The target is a CARD domain-containing protein from Hucho hucho.

Target sequence: MFGKCISYFSLHTPPDTVLIGGLEVRVVEQLRFVWLKFVEKVSEPIIKCLLDGLLQKKVINDYEKDSVKVMAERADKARAIIDMVLQKGTFACLTMKTLMFELDQCLCSELGLS

Starting antibody Fv, with heavy (HC) and light (LC) chains each numbered sequentially: VH: DVQLQESGPSLVKPSQTLSLTCSVTGDSISNGDWSWIRKFPGNRLEYMGYVYYSGDALYNPSLKSRISITRDTSKNQYYLDLNSVTTEDTATYYCANTNRGYWGQGTLVTVSA VL: DIVLTQSPATLSVTPGNSVSLSCRASQSVEPFLHWYQQKSHESPRLLIKYANTLESGIPSRFSGSGSGTDFTLSINSVETEDFGMYFCQQDLRFPETFGGGTKLEIK

The two are predicted to dock like this:
């Protein structure tokens, strides 16, 4: 399961910046822009896959993954994931964006993450 | 316990290069985004720029080509070079990881003839 | 650059009373508005992240609120250790910017 998600992203890693309206926007800024909609719209199954992918890429450790899994509310889990990733900086944000492209292209399009 | 500590000269002459070192303990600088911030007399804070995982840096446009931020992951240190300083560059300089809320204690650098 | 305007510049308060500090952004930064405390000869200390999330180890008498461009830091029942400077900061857009600060002092 996880191997299929990672193989695509290993071949097609998005750049650290993209053009929006002719301006370069850092991946950290891209995630900050979509923070509210991500929290509102991300599903429980995608949250589980994001946690697994972030762990596999060593962006988070087992304690961090477990701390999110024990939360009762989907929105709290979503906030915890994106907040942790933003705190960890550019590599973590790039990794999360890459994982989201494989896991939920419909949501990525809706959020404006190309 | 992550700790950041600035070091470098406290007095620099106009037109010289201000060079500072940030020594980081308790976390590796290989990942994360590591920044320099300065506080001018009168309490104005300016975010100067940061270095990140690839070793590349992003700089505040207000500093243009005067600024360089680099790192040495084997020493777990990162550096600020600010060229062609004037008295207006007198400030307390902080190294920081603002994503995590980590700040050094700050070092006052005075630019004076 | 996003300009953050803090008011008042100075706020005098008797310990035990409550206060509110204002930060206004030149464009929406919600929720990427953070609050710092800085006492004399110390580094900035993060109090509130994401407008309203209290940092670990910060007393519950501190709280944040606001949305869009208007944000407030509230201190319920000010204690003597709370006197010092307070800054808001945005990190939605690079460069990150800071407000001019509010000095909280004893009345």
């Amino acid at each position: 399961m996880f191997g299929k998600c990672i193989s695509y992203f290993s071949l097609h890693t998005p750049p650290d910046t993209v053009l929006i309206g002719g301006l370069e926007v850092r991946v950290v800024e891209q995630l900050r822009f979509v923070w509210l909609k991500f929290v509102e719209k991300v599903s429980e199954p995608i949250i589980k896959c994001l946690l697994d992918g972030l762990l596999q890429k060593k962006v988070i450790n087992d304690y961090e993954k477990d701390s999110v899994k024990v939360m009762a509310e989907r929105a709290d889990k979503a906030r915890a994931i994106i907040d942790m990733v933003l705190q960890k900086g550019t590599f973590a944000c790039l990794t999360m964006k890459t994982l989201m492209f494989e896991l939920d292209q419909c949501l990525c399009s809706e959020l404006g993450l190309s | 316990d992550v700790q950041l500590q600035e070091s470098g000269p406290s007095l620099v002459k106009p037109s010289q290069t201000l060079s500072l070192t940030c020594s980081v303990t308790g976390d590796s600088i290989s990942n994360g985004d590591w920044s320099w911030i300065r506080k001018f007399p009168g309490n104005r804070l300016e975010y100067m720029g940061y270095v990140y995982y690839s070793g590349d840096a992003l700089y505040n446009p207000s500093l243009k080509s005067r600024i360089s931020i680099t790192r040495d992951t084997s020493k777990n240190q990162y550096y600020l070079d600010l060229n062609s300083v004037t008295t207006e560059d007198t400030a307390t300089y902080y190294c920081a990881n603002t994503n995590r809320g980590y700040w050094g204690q700050g070092t006052l650098v005075t630019v004076s003839a | 650059d996003i300009v953050l305007t803090q008011s008042p510049a100075t706020l005098s308060v008797t310990p035990g009373n409550s206060v509110s500090l204002s930060c206004r952004a030149s464009q929406s930064v919600e929720p990427f508005l953070h609050w710092y405390q800085q006492k004399s000869h110390e580094s900035p200390r993060l109090l509130i992240k994401y407008a309203n999330t209290l940092e670990s180890g910060i007393p519950s008498r501190f709280s944040g609120s606001g949305s869009g461009t208007d944000f407030t830091l509230s201190i319920n029942s000010v204690e003597t250790e709370d006197f010092g400077m307070y800054f808001c900061q945005q990190d939605l857009r690079f460069p990150e910017t800071f407000g001019g600060g509010t000095k909280l002092e004893i009345k």

All structures, and all judgments of whether a change helps or harms binding, are computed rather than measured.

## Design 1: HC Gly32 and Leu58

HC Gly32, which grazes target Lys88, changes to Ala, and HC Leu58, which rests against target Arg26, to Phe. Modeling suggests that affinity stays about the same. Ala32 still grazes Lys88, and the larger Phe58 also reaches target Thr17, to no evident benefit. The starting design remains the incumbent.

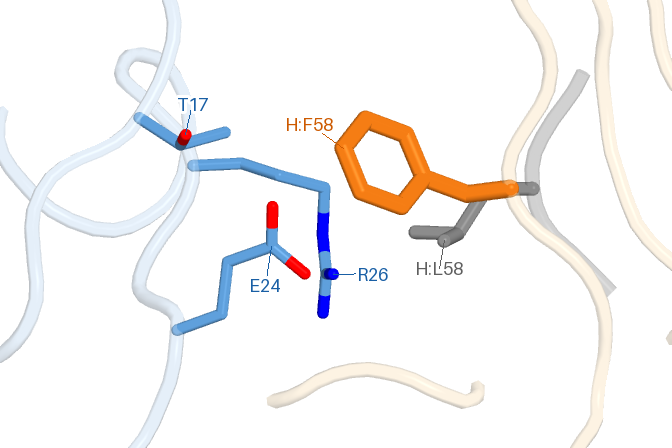
HC Leu58 to Phe near target Thr17, Glu24 and Arg26, with the old side chain gray, the new one orange and target residues blue. In every panel, a dashed line is a polar contact in that particular model; some don't hold up in repeat predictions, and the text doesn't count them.

## Design 2: HC Asp33 and LC Leu92

HC Asp33 lies against target Gly89 and hydrogen-bonds to Thr90; LC Leu92 touches target Arg32 and Phe33. Consider Asp33 to Gly with Leu92 to Phe, a pair predicted to worsen binding greatly. No reliable complex emerges, and the incumbent stays. Glycine has no side chain to bond with Thr90, though either change could be responsible.

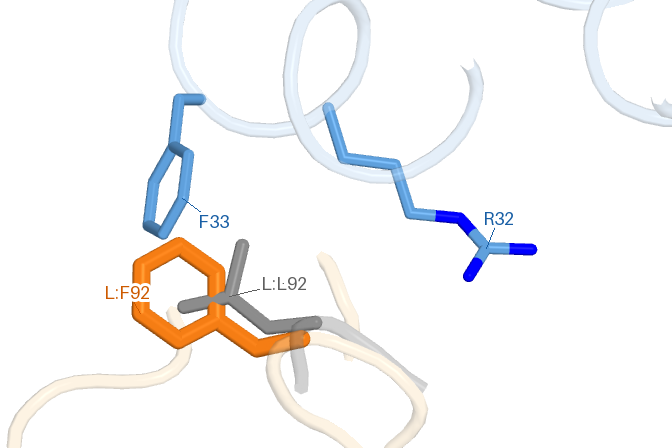
LC Leu92 to Phe, overlaid on the earlier pose, beside target Arg32 and Phe33.

## Design 3: HC Asp33 and Arg100

HC Asp33, the partner of target Thr90, changes to Leu, and HC Arg100, which contacts target Gln87, to Thr. As a result, much of the predicted affinity is lost. The binder cannot be placed with confidence, and neither change is kept. Leucine approximates aspartate's shape without its hydrogen bonding, while threonine may fall short of Gln87.

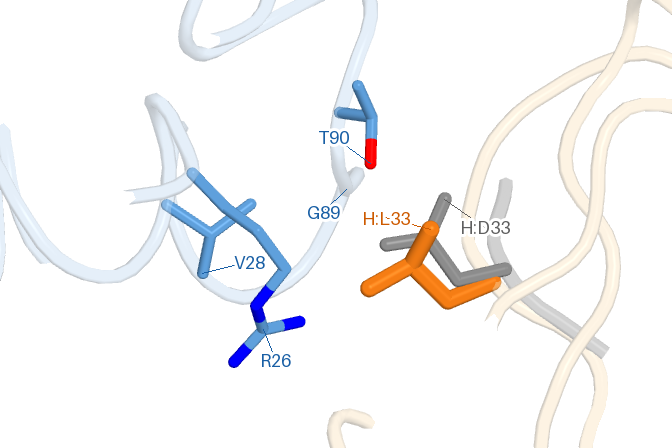
HC Asp33 to Leu, overlaid on the earlier pose, near target Arg26, Gly89 and Thr90.

## Design 4: HC Asp33 and LC Asp91

LC Asp91 forms a salt bridge with target Arg32, and HC Asp33 holds target Thr90. If the binder takes on Asp91 to Trp and Asp33 to Tyr, its engagement is expected to be severely impaired. The binding geometry becomes uncertain, plausibly because bulky rings replace compact polar anchors. The incumbent stands.

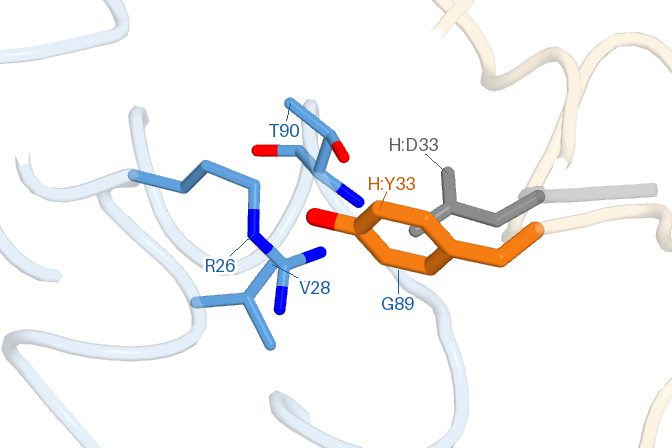
HC Asp33 to Tyr, overlaid on the earlier pose, near target Arg26, Gly89 and Thr90.

## Design 5: HC Asn31 and Tyr52

HC Asn31, with no steady contact, changes to Arg, and HC Tyr52, which touches target Thr90, to Ile. This variant is predicted to gain affinity and becomes the incumbent. Arg31 reaches target Phe91, while Ile52 keeps Thr90 and adds target Glu24 and Val25. A longer side chain and a compact branched one may together fit the surface more closely.

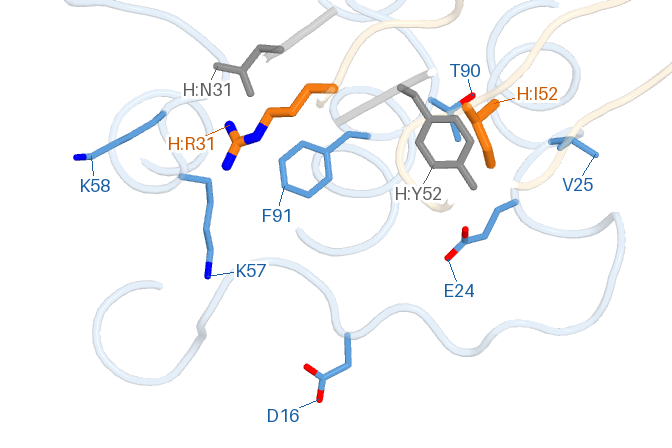
HC Tyr52 to Ile and Asn31 to Arg, with target Glu24, Val25, Thr90 and Phe91.

## Design 6: HC Gly32 and LC Glu30

HC Gly32, at the fringe of target Lys88, changes to Gln, and LC Glu30, at the fringe of target Leu36, to Tyr. Modeling suggests that the binder gains affinity, and both changes are carried forward. The new residues touch the same neighbors just as lightly, so the contacts do not explain the gain.

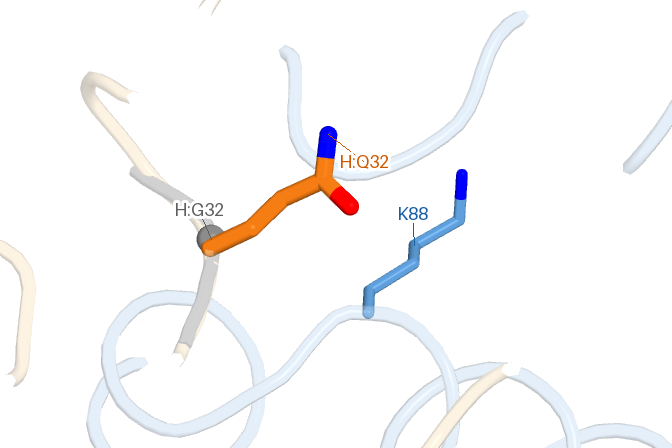
HC Gly32 to Gln beside target Lys88.

## Design 7: LC Asp91 and Phe94

LC Asp91 pairs with target Arg32, and the backbone of LC Phe94 hydrogen-bonds to target Glu29. Consider Asp91 to Lys with Phe94 to Met, which in the model worsens binding. Met94 keeps the backbone bond, but Lys91 puts a positive charge beside Arg32, probably turning attraction into repulsion in this pose. The incumbent is unchanged.

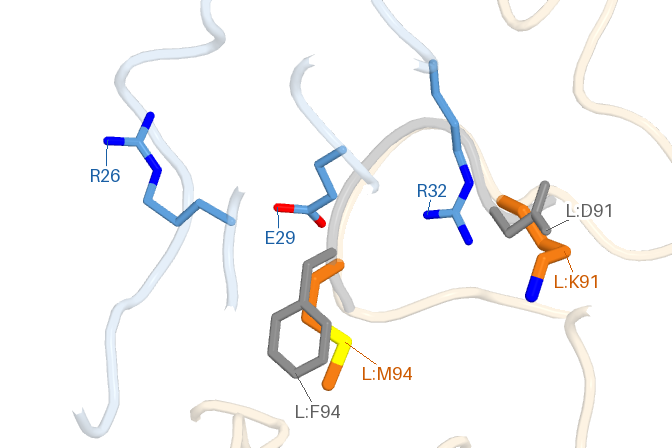
LC Asp91 to Lys and Phe94 to Met, with target Arg26, Glu29 and Arg32.

## Design 8: HC Arg31 and LC Pro31

HC Arg31, lying against target Phe91, changes to Ser, and LC Pro31, against target Trp35, to Trp. As a result, predicted affinity falls sharply, and both changes are dropped. Ser31 only brushes target Lys88 and Phe91, whereas the new tryptophan touches target Trp35 and Leu36. Lost reach on HC, or the loss of proline's rigidity on LC, may outweigh the added contact.

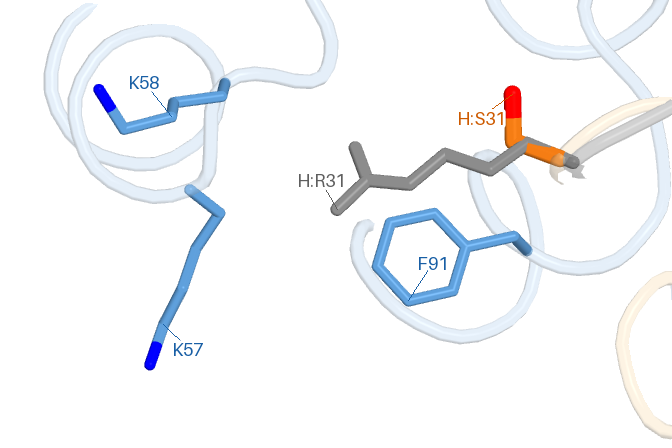
HC Arg31 to Ser near target Lys57, Lys58 and Phe91.

## Design 9: HC Tyr53 and LC Leu92

HC Tyr53 hydrogen-bonds to target Glu24 and covers Thr90 and Phe91; LC Leu92 touches target Arg32. If the binder takes on Tyr53 to Met and Leu92 to Ile, its engagement will likely be greatly impaired. No dependable pose is found, and the incumbent stays. Methionine lacks tyrosine's ring and hydroxyl, though isoleucine's different branching could also matter.

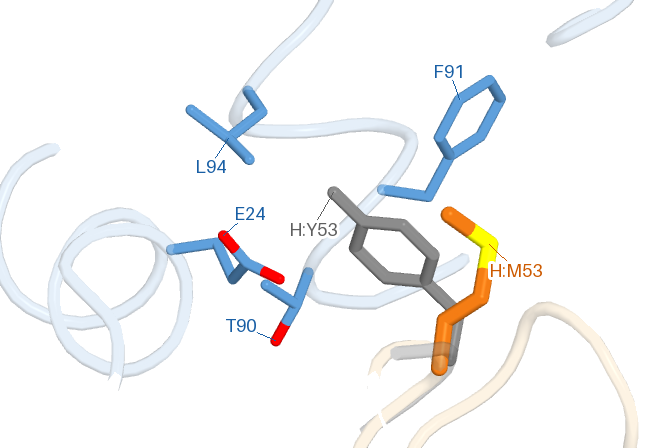
HC Tyr53 to Met near target Glu24, Thr90, Phe91 and Leu94.

## Design 10: LC Asp91 and Arg93

LC Asp91, bridged to target Arg32, changes to Lys, and LC Arg93, now only skimming target Glu29 and Phe33, to Ser. The variant is predicted to gain affinity and becomes the incumbent.

The pose shifts. Lys91 forms a salt bridge with target Glu29, and Ser93 meets target Leu23. HC Asp33 gains a salt bridge to target Arg26, HC Tyr50 bonds to target Asp16, and HC Arg31 to the target Lys57 backbone. Since Lys91 also appears in Design 7, its value seems to depend on context: removing Arg93 may let the loop settle where lysine finds an opposite charge.

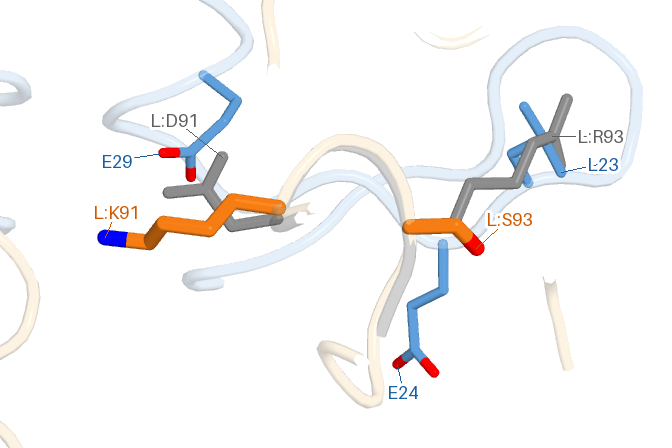
LC Asp91 to Lys and Arg93 to Ser, with the old binder overlaid on the new pose, near target Leu23, Glu24 and Glu29.

## Design 11: HC Asp33 and LC Phe94

HC Asp33, now engaging target Arg26 as well as Gly89 and Thr90, changes to Ser. LC Phe94, which lies against target Glu24 and bonds to it backbone to backbone, changes to His. Modeling suggests a large loss of affinity. The complex is poorly defined, and the incumbent holds. Serine can hydrogen-bond but offers Arg26 no charge, a likely part of the cost.

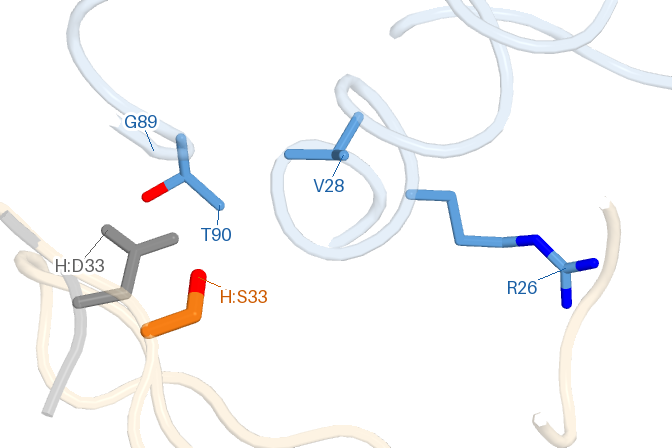
HC Asp33 to Ser near target Arg26, Gly89 and Thr90.

## Design 12: LC Phe32 and Ser93

LC Phe32 spans target Glu29, Arg32 and Phe33, and LC Ser93 touches target Leu23. Consider Phe32 to Leu with Ser93 to Arg, which is expected to worsen binding. Leu32 loses Glu29, and Arg93 makes only glancing contacts. The pose shifts, separating HC Asp33 from target Arg26 and HC Tyr50 from target Asp16, which may explain the loss. Neither change is kept.

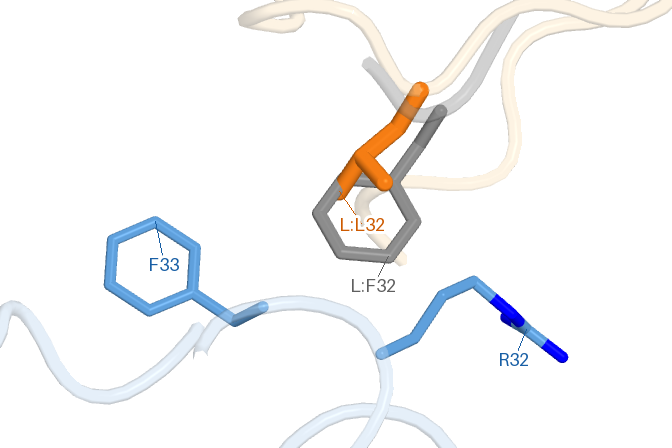
LC Phe32 to Leu, with the old binder overlaid on the new pose, beside target Arg32 and Phe33.

## Design 13: HC Ile52 and LC Lys91

HC Ile52, in contact with target Asp16 and Thr90, changes to Arg, and LC Lys91, bridged to target Glu29, to Asn. As a result, computed affinity drops steeply, and the incumbent remains. Arg52 forms a salt bridge with Asp16, but Asn91 turns to target Arg32, and the shifted pose breaks the bridge from HC Asp33 to target Arg26. The new ion pair apparently cannot repay those lost.

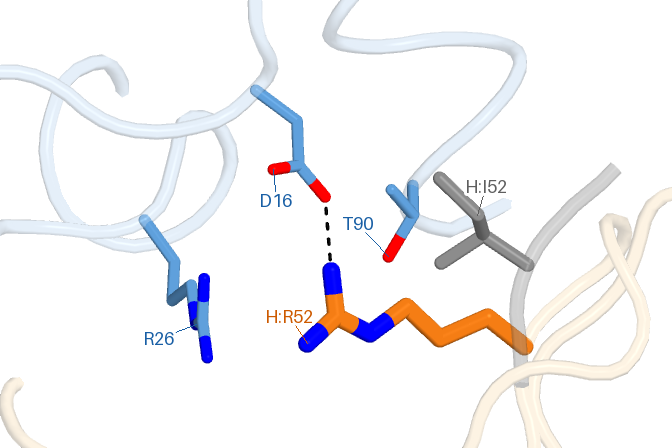
HC Ile52 to Arg near target Asp16, Arg26 and Thr90.

## Design 14: HC Ser30 and Ile52

HC Ser30 has no lasting contact, while HC Ile52 touches target Asp16 and Thr90. If the binder takes on Ser30 to Thr and Ile52 to Asn, its engagement will likely be impaired. Thr30 stays clear of the target; Asn52 hydrogen-bonds to Asp16 but loses Thr90. Nonpolar packing may be worth more here than an added polar bond. The incumbent is retained.

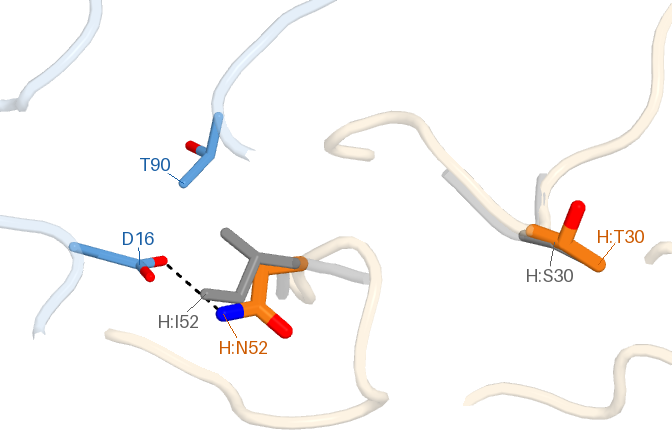
HC Ile52 to Asn and Ser30 to Thr, with target Asp16 and Thr90.

## Design 15: LC Ser93 and Phe94

LC Ser93, against target Leu23, changes to Arg, and LC Phe94, against target Glu24, to Lys. This variant is predicted to lose much of its affinity and is set aside. Neither new residue holds a steady contact, and LC Lys91 loses its bridge to target Glu29. Clustered long, positive side chains may unseat the loop.

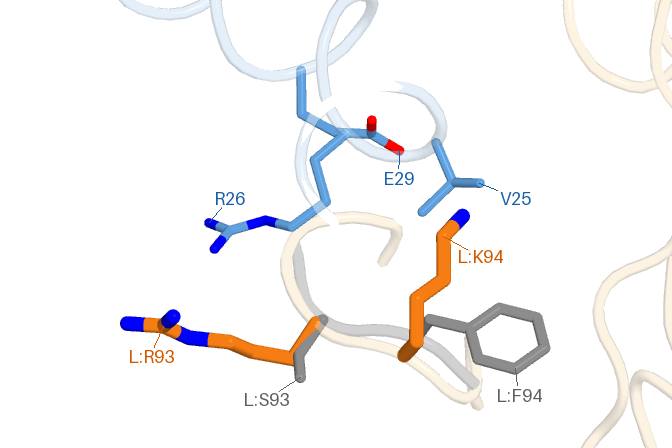
LC Phe94 to Lys and Ser93 to Arg, with the old binder overlaid on the new pose, near target Val25, Arg26 and Glu29.

## Design 16: HC Asn99 and LC Phe32

HC Asn99, touching target Gln87, changes to Met, and LC Phe32, across target Glu29, Arg32 and Phe33, to Ala. Modeling suggests that affinity falls greatly, so the incumbent stays. Met99 moves to target Val28, Ala32 merely grazes Glu29, and LC Lys91 loses its salt bridge. Removing the ring probably leaves this patch unsupported, though methionine may contribute.

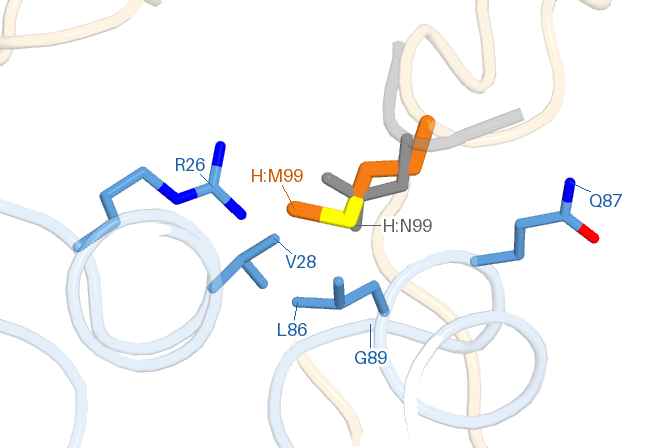
HC Asn99 to Met near target Val28, Leu86 and Gln87.

## What the predictions favor

Design 10 is the best overall, with a confidently modeled interface and far better predicted binding than the start. It carries HC Asn31 to Arg, Gly32 to Gln and Tyr52 to Ile, and LC Glu30 to Tyr, Asp91 to Lys and Arg93 to Ser.

Final sequence: VH: DVQLQESGPSLVKPSQTLSLTCSVTGDSISRQDWSWIRKFPGNRLEYMGYVIYSGDALYNPSLKSRISITRDTSKNQYYLDLNSVTTEDTATYYCANTNRGYWGQGTLVTVSA VL: DIVLTQSPATLSVTPGNSVSLSCRASQSVYPFLHWYQQKSHESPRLLIKYANTLESGIPSRFSGSGSGTDFTLSINSVETEDFGMYFCQQKLSFPETFGGGTKLEIK

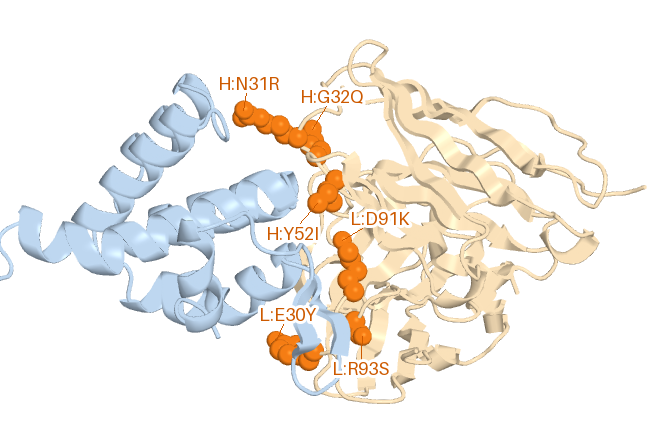
The final complex, with the target pale blue, the binder pale orange and the changed side chains as orange spheres.

Because the changes come in pairs, each positional preference is an inference. On HC, the predictions favor Asp33, which bonds to target Thr90 and joins LC Glu96 in pairing with target Arg26. Around it they favor a long Arg31 reaching the target backbone at Lys57 and Lys58, Tyr50 bonded to target Asp16, a compact nonpolar Ile52, and an aromatic Tyr53 over target Thr90, Phe91 and Leu94.

On LC, they favor Lys91 facing target Glu29, accompanied by a small Ser93 at target Leu23. Phe32 and Leu92 cover target Phe33, and Phe94 lies along target Glu24.

The predictions argue against replacing HC Asp33, shrinking the aromatic contacts, crowding LC positions 93 and 94 with positive charge, or gaining a polar bond to target Asp16 at the expense of the surrounding network.